The target is an S26 family signal peptidase from Alphaproteobacteria, possibly a single domain of it.

Target sequence: MTYPWKTLSAAAVAVSFIAISMWIDPPPRLIWNASPSVPIGFYQVRIGYPVSRGDLAVVMPPPDMARFLDKGGYLPLGLPLLKRVAALPGQTVCRTGDMISIDGDAVALARNTDRLGRILPVWSGCRTLAADQLFFLNADREDSLDGRYFGPLPATTVTGRATPM

The site runs along a largely hydrophobic helix near the target's N-terminus and onto neighboring loops. The binder has 80 residues, forming two helices and a short tail.

Starting binder: DLWEEARAYRRRMARLKRRVADAIGEIIDVILNNDEFDDDVQRKLAKLVLKLITLGIRYYRTKAKLRKVLQEAQASADFQ

Computed backbone of the complex, before any changes:
């Protein structure tokens, strides 16, 4: 019996291609933003890049936050947020009532309810960001669901840096 | 609604991914448990490879449908 070289090669190629393509799911390099918290449009994503203050970060919400956003109709599960990095490790963020401050400077106001009258999350007090934490805030938008409501997030939630196309 | 449609596609993708893993396992078993590859073994292997390819195609088609639904849902979700 001859060795079935062609059959074994075909099987190996098919297995390798399908396994690689299904289990190695690279993050997108181009995303569409329909949320008005940043300008609507396409954004190019630089994957794995460390972020600096002021960068527009591609943030994958932690599981509990993602469920809140999905159930409330704010963001479908599996989609990232585009939010500005407003504070870095070592900076102190505070929420006093509705006012958000960074290192003592008032930067934004939180709302109690969304446009539909639903209650938004509240946190209070001051937090100095640990080495693995970031604070995300789109301060130019009063209707952004960001650190005003969720506080600091782990730095591991960032998958990349976005720039407008 | 679009949110429920997206959840359904995600569940289907998870099921397809499991079926792909099972098919890969069957292919590996055939290769490792046969010292000689006669016509019957080769036919069995070819059927499993075809099954794997079919499942892969279904997975990617489902993924494309999910992407479209997510884009529509994101566009309709502003200000909620």
């Amino acid at each position: 019996m001859t060795y079935p070289w062609k059959t074994l090669s075909a099987a190996a190629v098919a297995v390798s291609f399908i396994a690689i393509s299904m289990w190695i799911d690279p993050p997108p390099r181009l995303i569409w933003n329909a949320s008005p918290s940043v300008p609507i449009g396409f954004y190019q994503v630089r994957i794995g890049y460390p972020v600096s203050r002021g960068d527009l970060a591609v943030v994958m919400p932690p599981p509990d936050m993602a469920r809140f956003l999905d159930k409330g109709g704010y963001l479908p599960l599996g989609l990232p947020l585009l939010k500005r990095v407003a504070a870095l490790p070592g900076q102190t963020v505070c929420r006093t009532g509705d006012m958000i401050s960074i290192d003592g400077d008032a930067v934004a106001l939180a709302r109690n309810t969304d446009r539909l009258g639903r209650i938004l999350p509240v946190w209070s007090g001051c937090r100095t960001l640990a080495a693995d934490q970031l604070f995300f805030l789109n301060a130019d938008r009063e209707d952004s669901l960001d650190g005003r409501y969720f506080g600091p997030l782990p730095a591991t939630t960032v998958t990349g840096r976005a720039t407008p196309m | 609604d679009l949110w429920e449609e997206a959840r359904a596609y995600r569940r289907r993708m998870a099921r397809l991914k499991r079926r792909v893993a099972d098919a890969i396992g069957e292919i590996i078993d055939v290769i490792l448990n046969n010292d000689e590859f006669d016509d019957d073994v080769q036919r069995k292997l070819a059927k499993l490879v075809l099954k794997l390819i079919t499942l892969g195609i279904r997975y990617y088609r489902t993924k494309a449908k999910l992407r479209k639904v997510l884009q529509e849902a994101q566009a309709s979700a502003d200000f909620q």

All structures here are computed, as is every verdict on whether binding rises, falls or holds. Substitutions are always in the binder, and each variant is compared with the baseline, the best design so far.

Q: What do L45A, V49A and Q80N do?

A: Together they are predicted to be harmless, and the baseline stays. The alanines in the second helix lose hold of target T7 and A11, while N80, at the tail's tip, gains hydrogen bonds to target S35, Y74, K83, D143 and L145. Loss and gain may cancel.

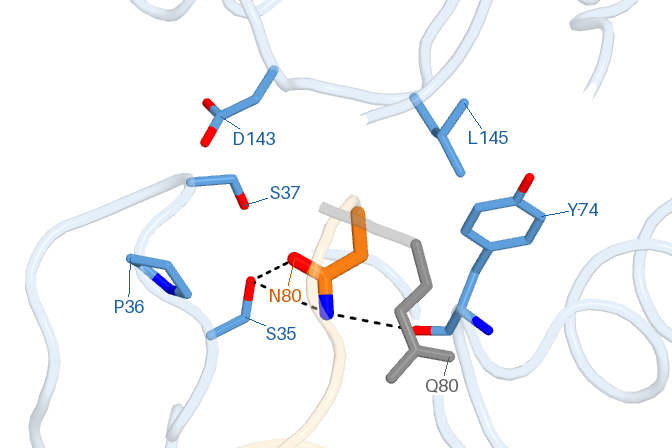
Q80N near target S35, Y74 and D143, with the old side chain gray, the new orange and target residues blue. Throughout, dashed lines are the polar contacts of just the one model drawn; the description keeps to bonds found in a majority of the models.

Q: How about F37I, L70F and F79M?

A: This variant is less likely to bind, by the model, and has no reliable pose. It alters three hydrophobic contacts at once: F37, between the helices, with target P4 and L8; L70 with target P76 and L79; and F79 with target R115 and D143.

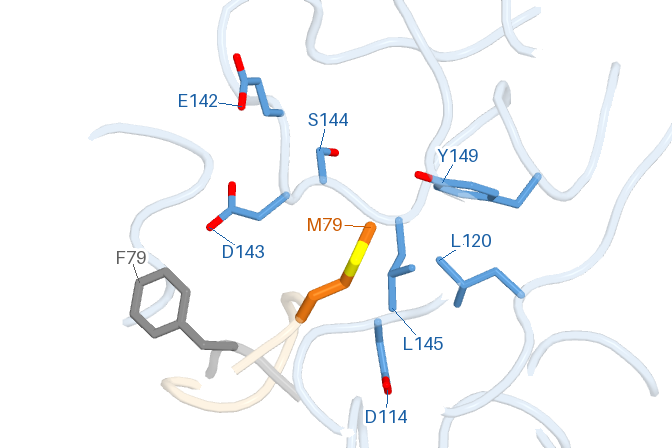
F79M beside target D114, L120 and D143.

Q: What follows from E36R, D78N and F79M?

A: The set is computed to be unfavorable. E36 only grazes target M1, while the tail's D78 hydrogen-bonds through its backbone to target R115. With no dependable structure, the cause stays open.

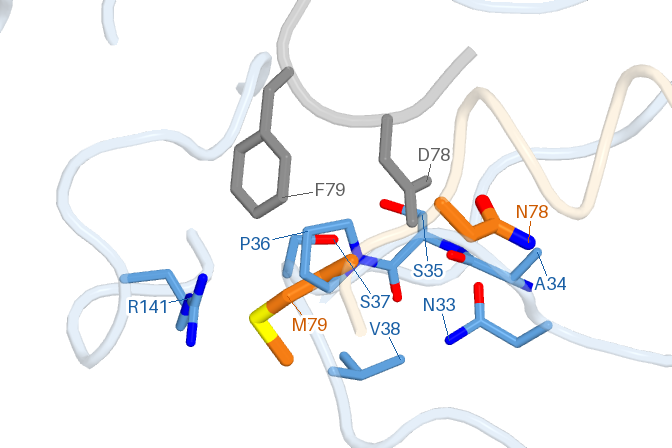
F79M and D78N overlaid on the earlier pose, near target S35, P36 and R141.

Q: And L45I, L70P and Q74D?

A: These are expected to reduce affinity, and the pose becomes uncertain. Proline may disrupt the second helix where L70 meets target P76 and L79, and aspartate puts charge where Q74 touches the nonpolar target A34 and L79.

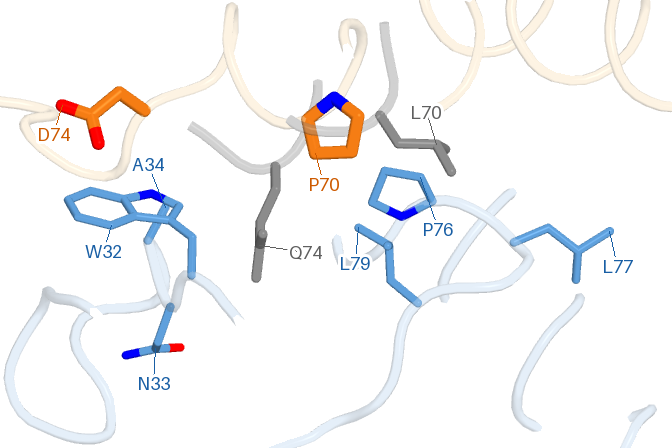
Q74D and L70P overlaid on the earlier pose, near target A34, P76 and L79.

Q: What about Q74V with Q80N?

A: The pair is predicted to boost binding and becomes the baseline. V74 rests on target A34 and S35. Where Q80 hardly made contact, the shorter N80 hydrogen-bonds to target S35 and the backbone of target Y74, and its own backbone bonds to target K83 and D143. This probably secures the tail, though binder K63 loses its salt bridge to target D25.

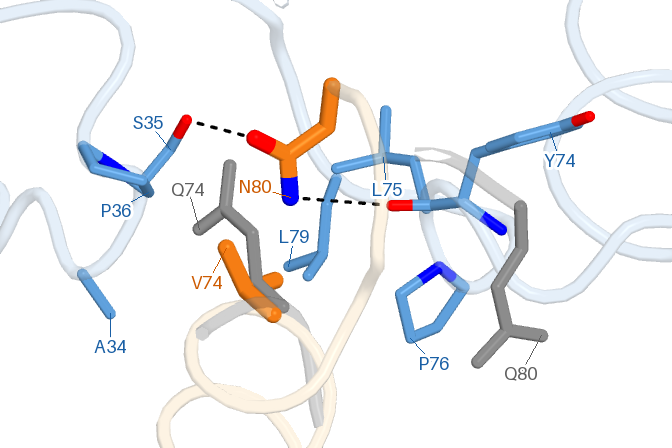
Q80N and Q74V near target A34, S35 and Y74, with the old binder overlaid on the new pose.

Q: What happens with Q42H and F79M?

A: The variant is far less likely to bind, by the model, and no pose is trustworthy. Baseline Q42 touches target P4 and hydrogen-bonds to target T7, a fit that a ring might spoil. F79 sits among target Y74, L120, L145 and their charged neighbors. Either substitution could be responsible.

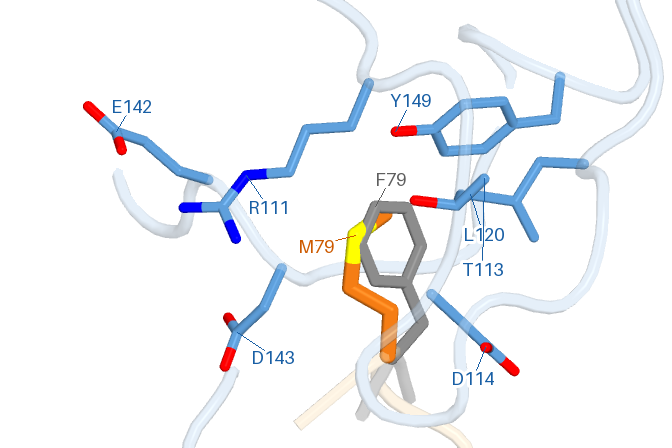
F79M among target R111, L120 and D143.

Q: Do V41Q and V74Q matter?

A: They are predicted to be harmless, leaving the baseline in place. Position 41 has no steady contact either way, and Q74 returns to target A34 and L79. Since undoing the valine costs little, N80 probably supplied most of the earlier gain.

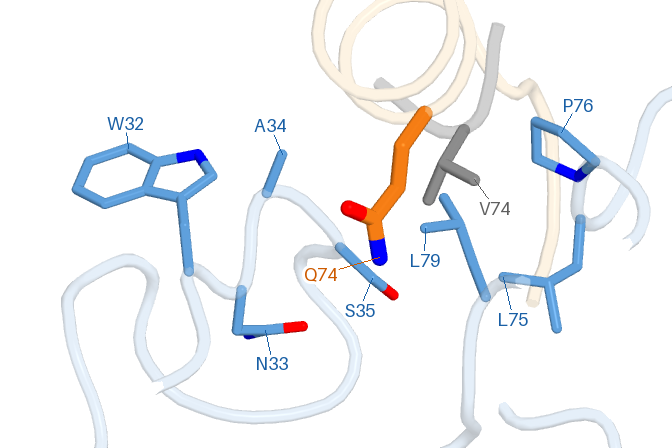
V74Q near target A34, S35 and L79.

Q: Where do I31L and L70E lead?

A: They are predicted to diminish binding sharply, with no convincing pose. I31, in the first helix, lies against target L8, and leucine keeps that chemistry. A charge facing target P76 and L79 is the likelier problem, though it is not tested alone.

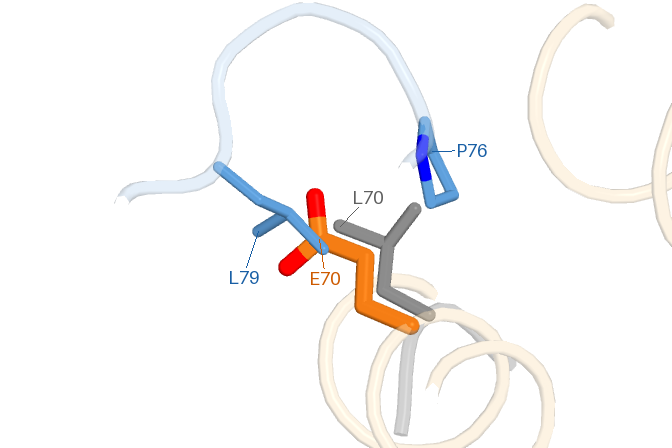
L70E overlaid on the earlier pose, beside target P76 and L79.

Q: How do D35F, E36F and Y59K fare?

A: The combination is computed to be very unfavorable and cannot be placed reliably. Two loop acids near target M1 become bulky and hydrophobic, while Y59, a ring lying on target M22, becomes charged. Lysine plausibly suits methionine poorly.

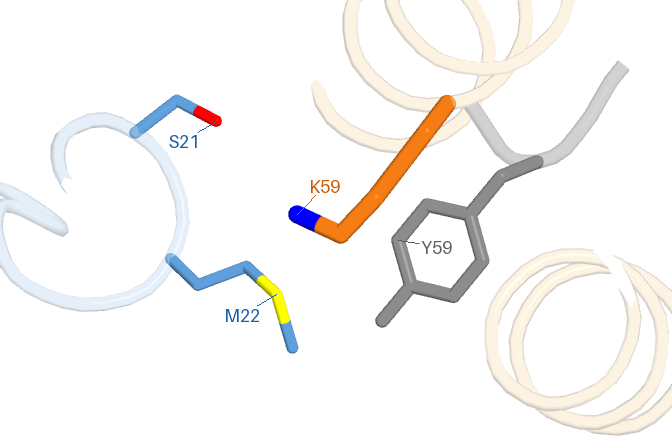
Y59K beside target S21 and M22.

Q: What of Q42D and V74K?

A: Predicted binding is about unchanged, and the baseline stands. D42 preserves the contact with target P4 and the hydrogen bond to target T7. K74 lies along target S35, L75 and L79, perhaps using its hydrocarbon stem.

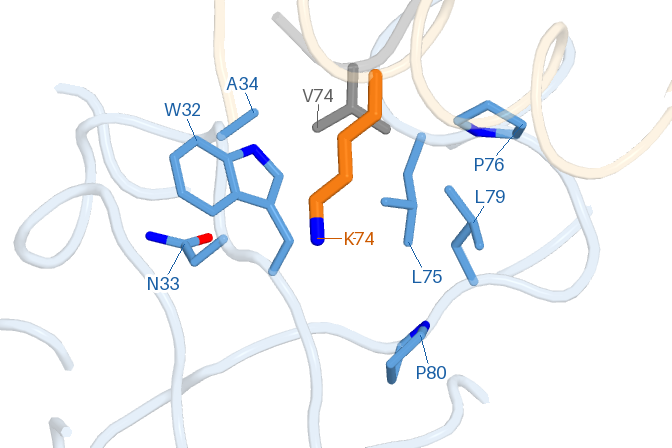
V74K near target A34, L75 and L79.

Q: What comes of L70E, A77Q and F79E?

A: They are expected to reduce affinity greatly, and the pose is unresolved. A77, against target Y74, grows larger, and two hydrophobic side chains turn acidic. Glutamate at 79 would face target D114 and D143, so repulsion may contribute.

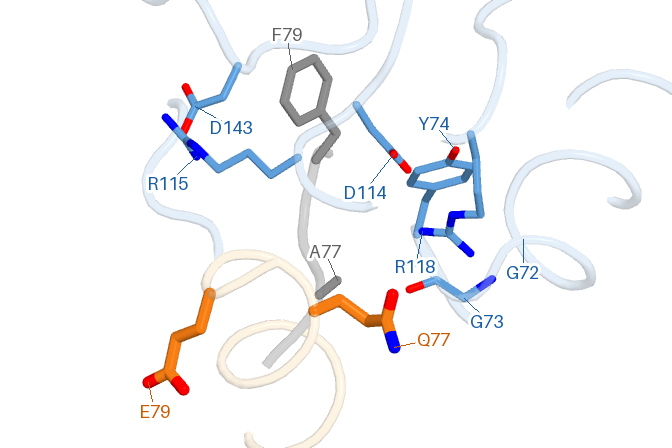
F79E and A77Q overlaid on the earlier pose, near target Y74, D114 and D143.

Q: How do Y59F, D78P and F79M compare?

A: This variant is more likely to bind, by the model, and is carried forward. F59 still covers target M22. P78 removes a negative charge near target D114, touches target Y74 and L116, and keeps backbone bonding to target R115. M79 occupies much the same pocket as F79 and reaches target Y149. Because F79M also appears in losing variants, its neighbors may matter, perhaps through proline stiffening the tail.

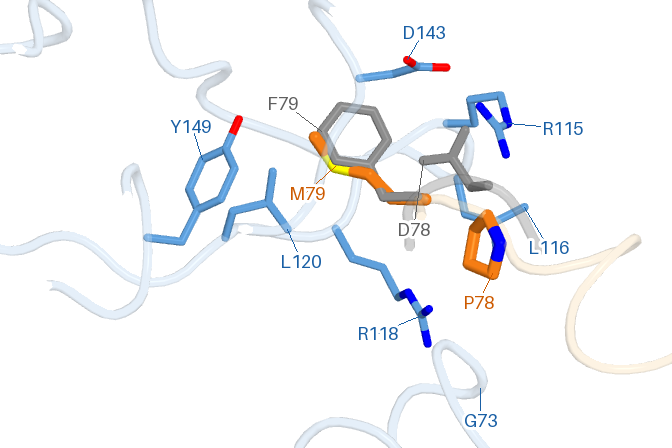
F79M and D78P near target R115, L116 and Y149.

Q: What do F59V and M79V bring?

A: They are predicted to be very harmful, leaving no credible pose. Valine is hydrophobic but short, and may reach neither target M22 from position 59 nor target L120, L145 and Y149 from position 79.

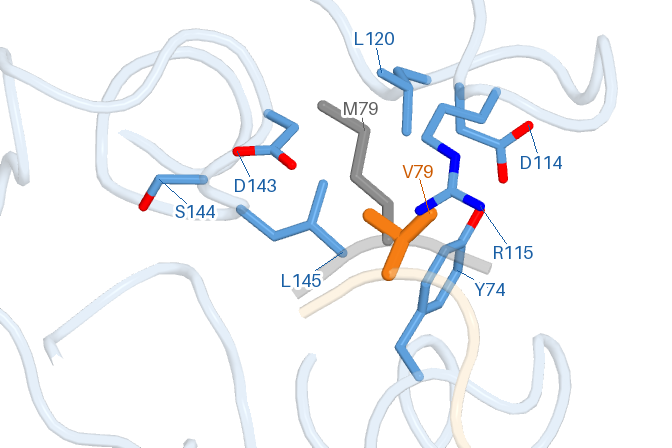
M79V among target Y74, L120 and L145.

Q: And F37E, Q42G and A77R?

A: These are computed to be strongly unfavorable. R77 adds hydrogen bonds to target S35 and Y74, but E37 leaves target P4 and L8, and G42 loses target P4 and T7. Binder I24 and I27 also slip off target V15. The lost grip on the target helix apparently outweighs the new bonds.

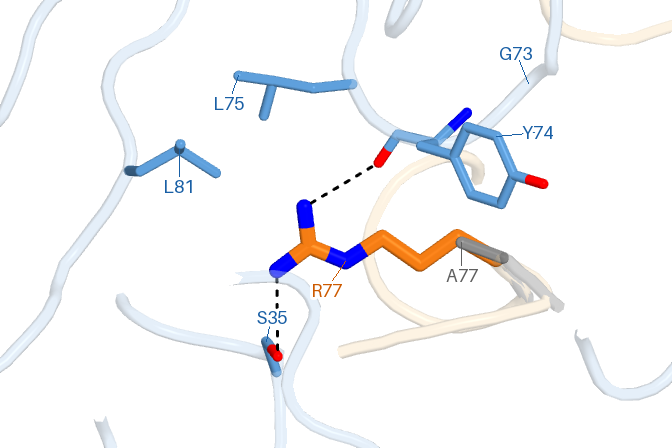
A77R near target S35 and Y74.

Q: What is the effect of V49A, L52I and F59L?

A: They are expected to reduce affinity. All three stay hydrophobic, yet A49 only brushes target A11, I52 keeps target V15 and I18 but loses A14, and L59 scarcely reaches target M22. Shape seems to matter along this helix.

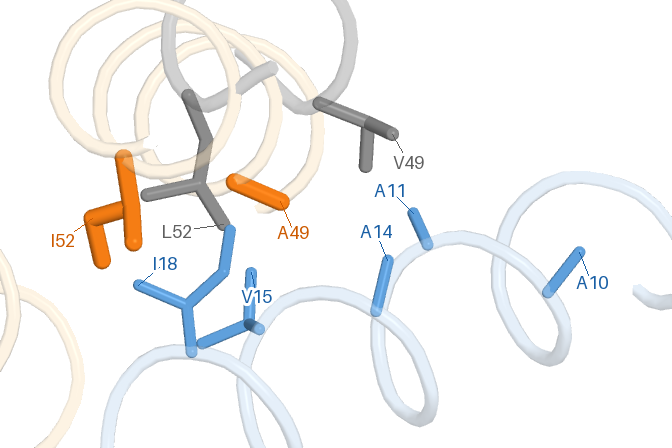
L52I and V49A facing target A11, A14, V15 and I18.

Q: What about V49W and L70V?

A: The pair is predicted to diminish binding severely, with no reliable pose. Tryptophan may be too large opposite target A11, and valine too short for target P76 and L79.

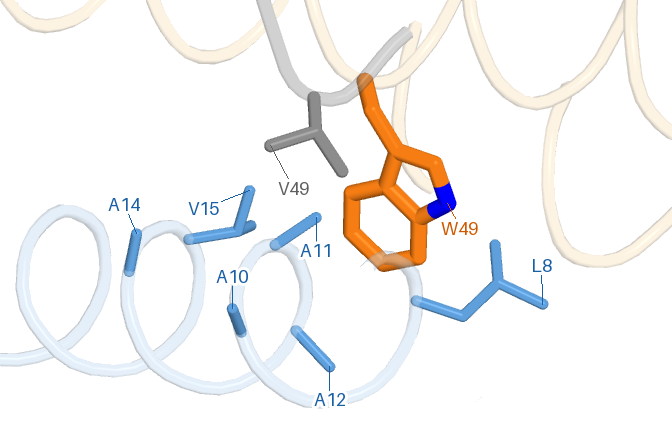
V49W near target L8, A11 and V15.

Q: How do V49Y, L52S and F59M turn out?

A: The variant is much less likely to bind, by the model, and its placement is uncertain. Tyrosine may crowd target A11, serine removes hydrophobic cover from target A14, V15 and I18, and methionine replaces the ring on target M22.

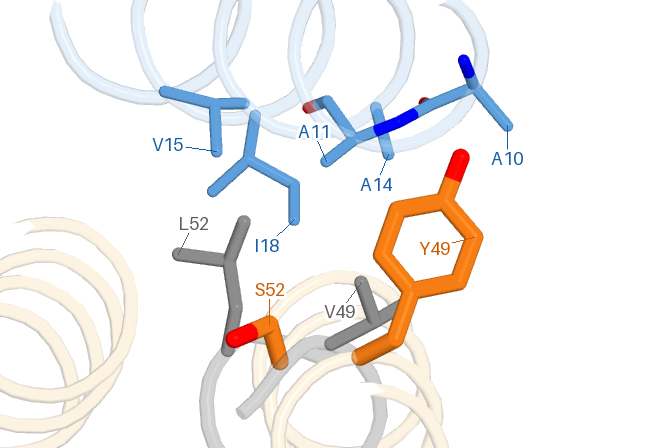
V49Y and L52S facing target A11, A14, V15 and I18.

Q: What happens with V20A and Y60H?

A: They are expected to enhance affinity greatly and become the baseline. A20, in the first helix, keeps target M22 and W23. H60, in the second, hydrogen-bonds to the side chain of target S21, where Y60 bonded to the backbone. Binder I53 gains target I18, and binder K63 regains its salt bridge to target D25. Smaller side chains may let the helices settle better, but the contacts do not fully explain so large a gain.

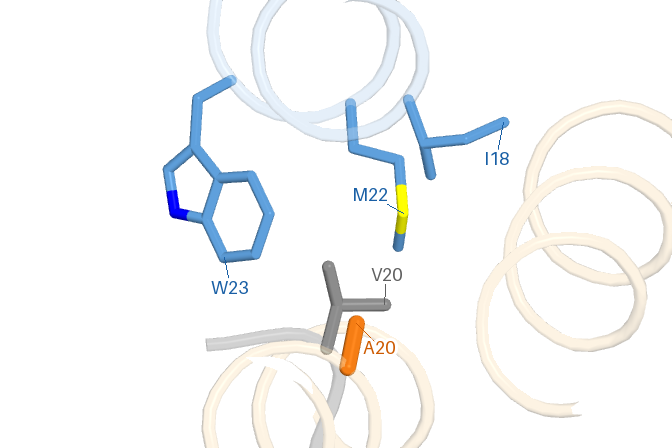
V20A beside target I18, M22 and W23.

That variant is the best overall, carrying V20A, Y59F, Y60H, Q74V, D78P, F79M and Q80N, and is predicted to bind far better than the start.

Final binder: DLWEEARAYRRRMARLKRRAADAIGEIIDVILNNDEFDDDVQRKLAKLVLKLITLGIRFHRTKAKLRKVLQEAVASAPMN

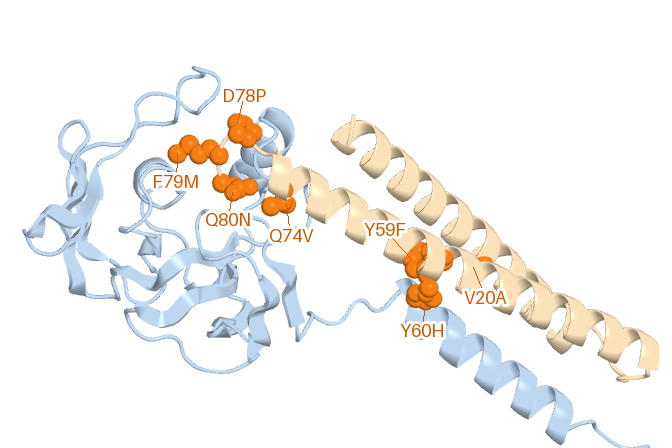
The final complex, with the target pale blue, the binder pale orange and side chains that differ from the start as orange spheres.

Although substitutions come in groups, the predictions favor a close hydrophobic fit along the target helix: binder F37 on target P4 and L8, a modest side chain at 49 opposite target A11, leucine at 52 on target V15 and I18, and an aromatic ring at 59 on target M22. They also favor alanine at 20 paired with histidine at 60, and glutamine or aspartate at 42 to bond with target T7.

On the target's loops, they favor binder L70 against target P76 and L79, then a tail with proline at 78, a long hydrophobic side chain at 79 and a hydrogen-bonding asparagine at 80. Binder positions 41 and 74 appear tolerant. The designs predicted to fare worst suggest avoiding charge at 37, 59, 70 and 79, bulky rings at 49, and short side chains at 52, 59 and 79.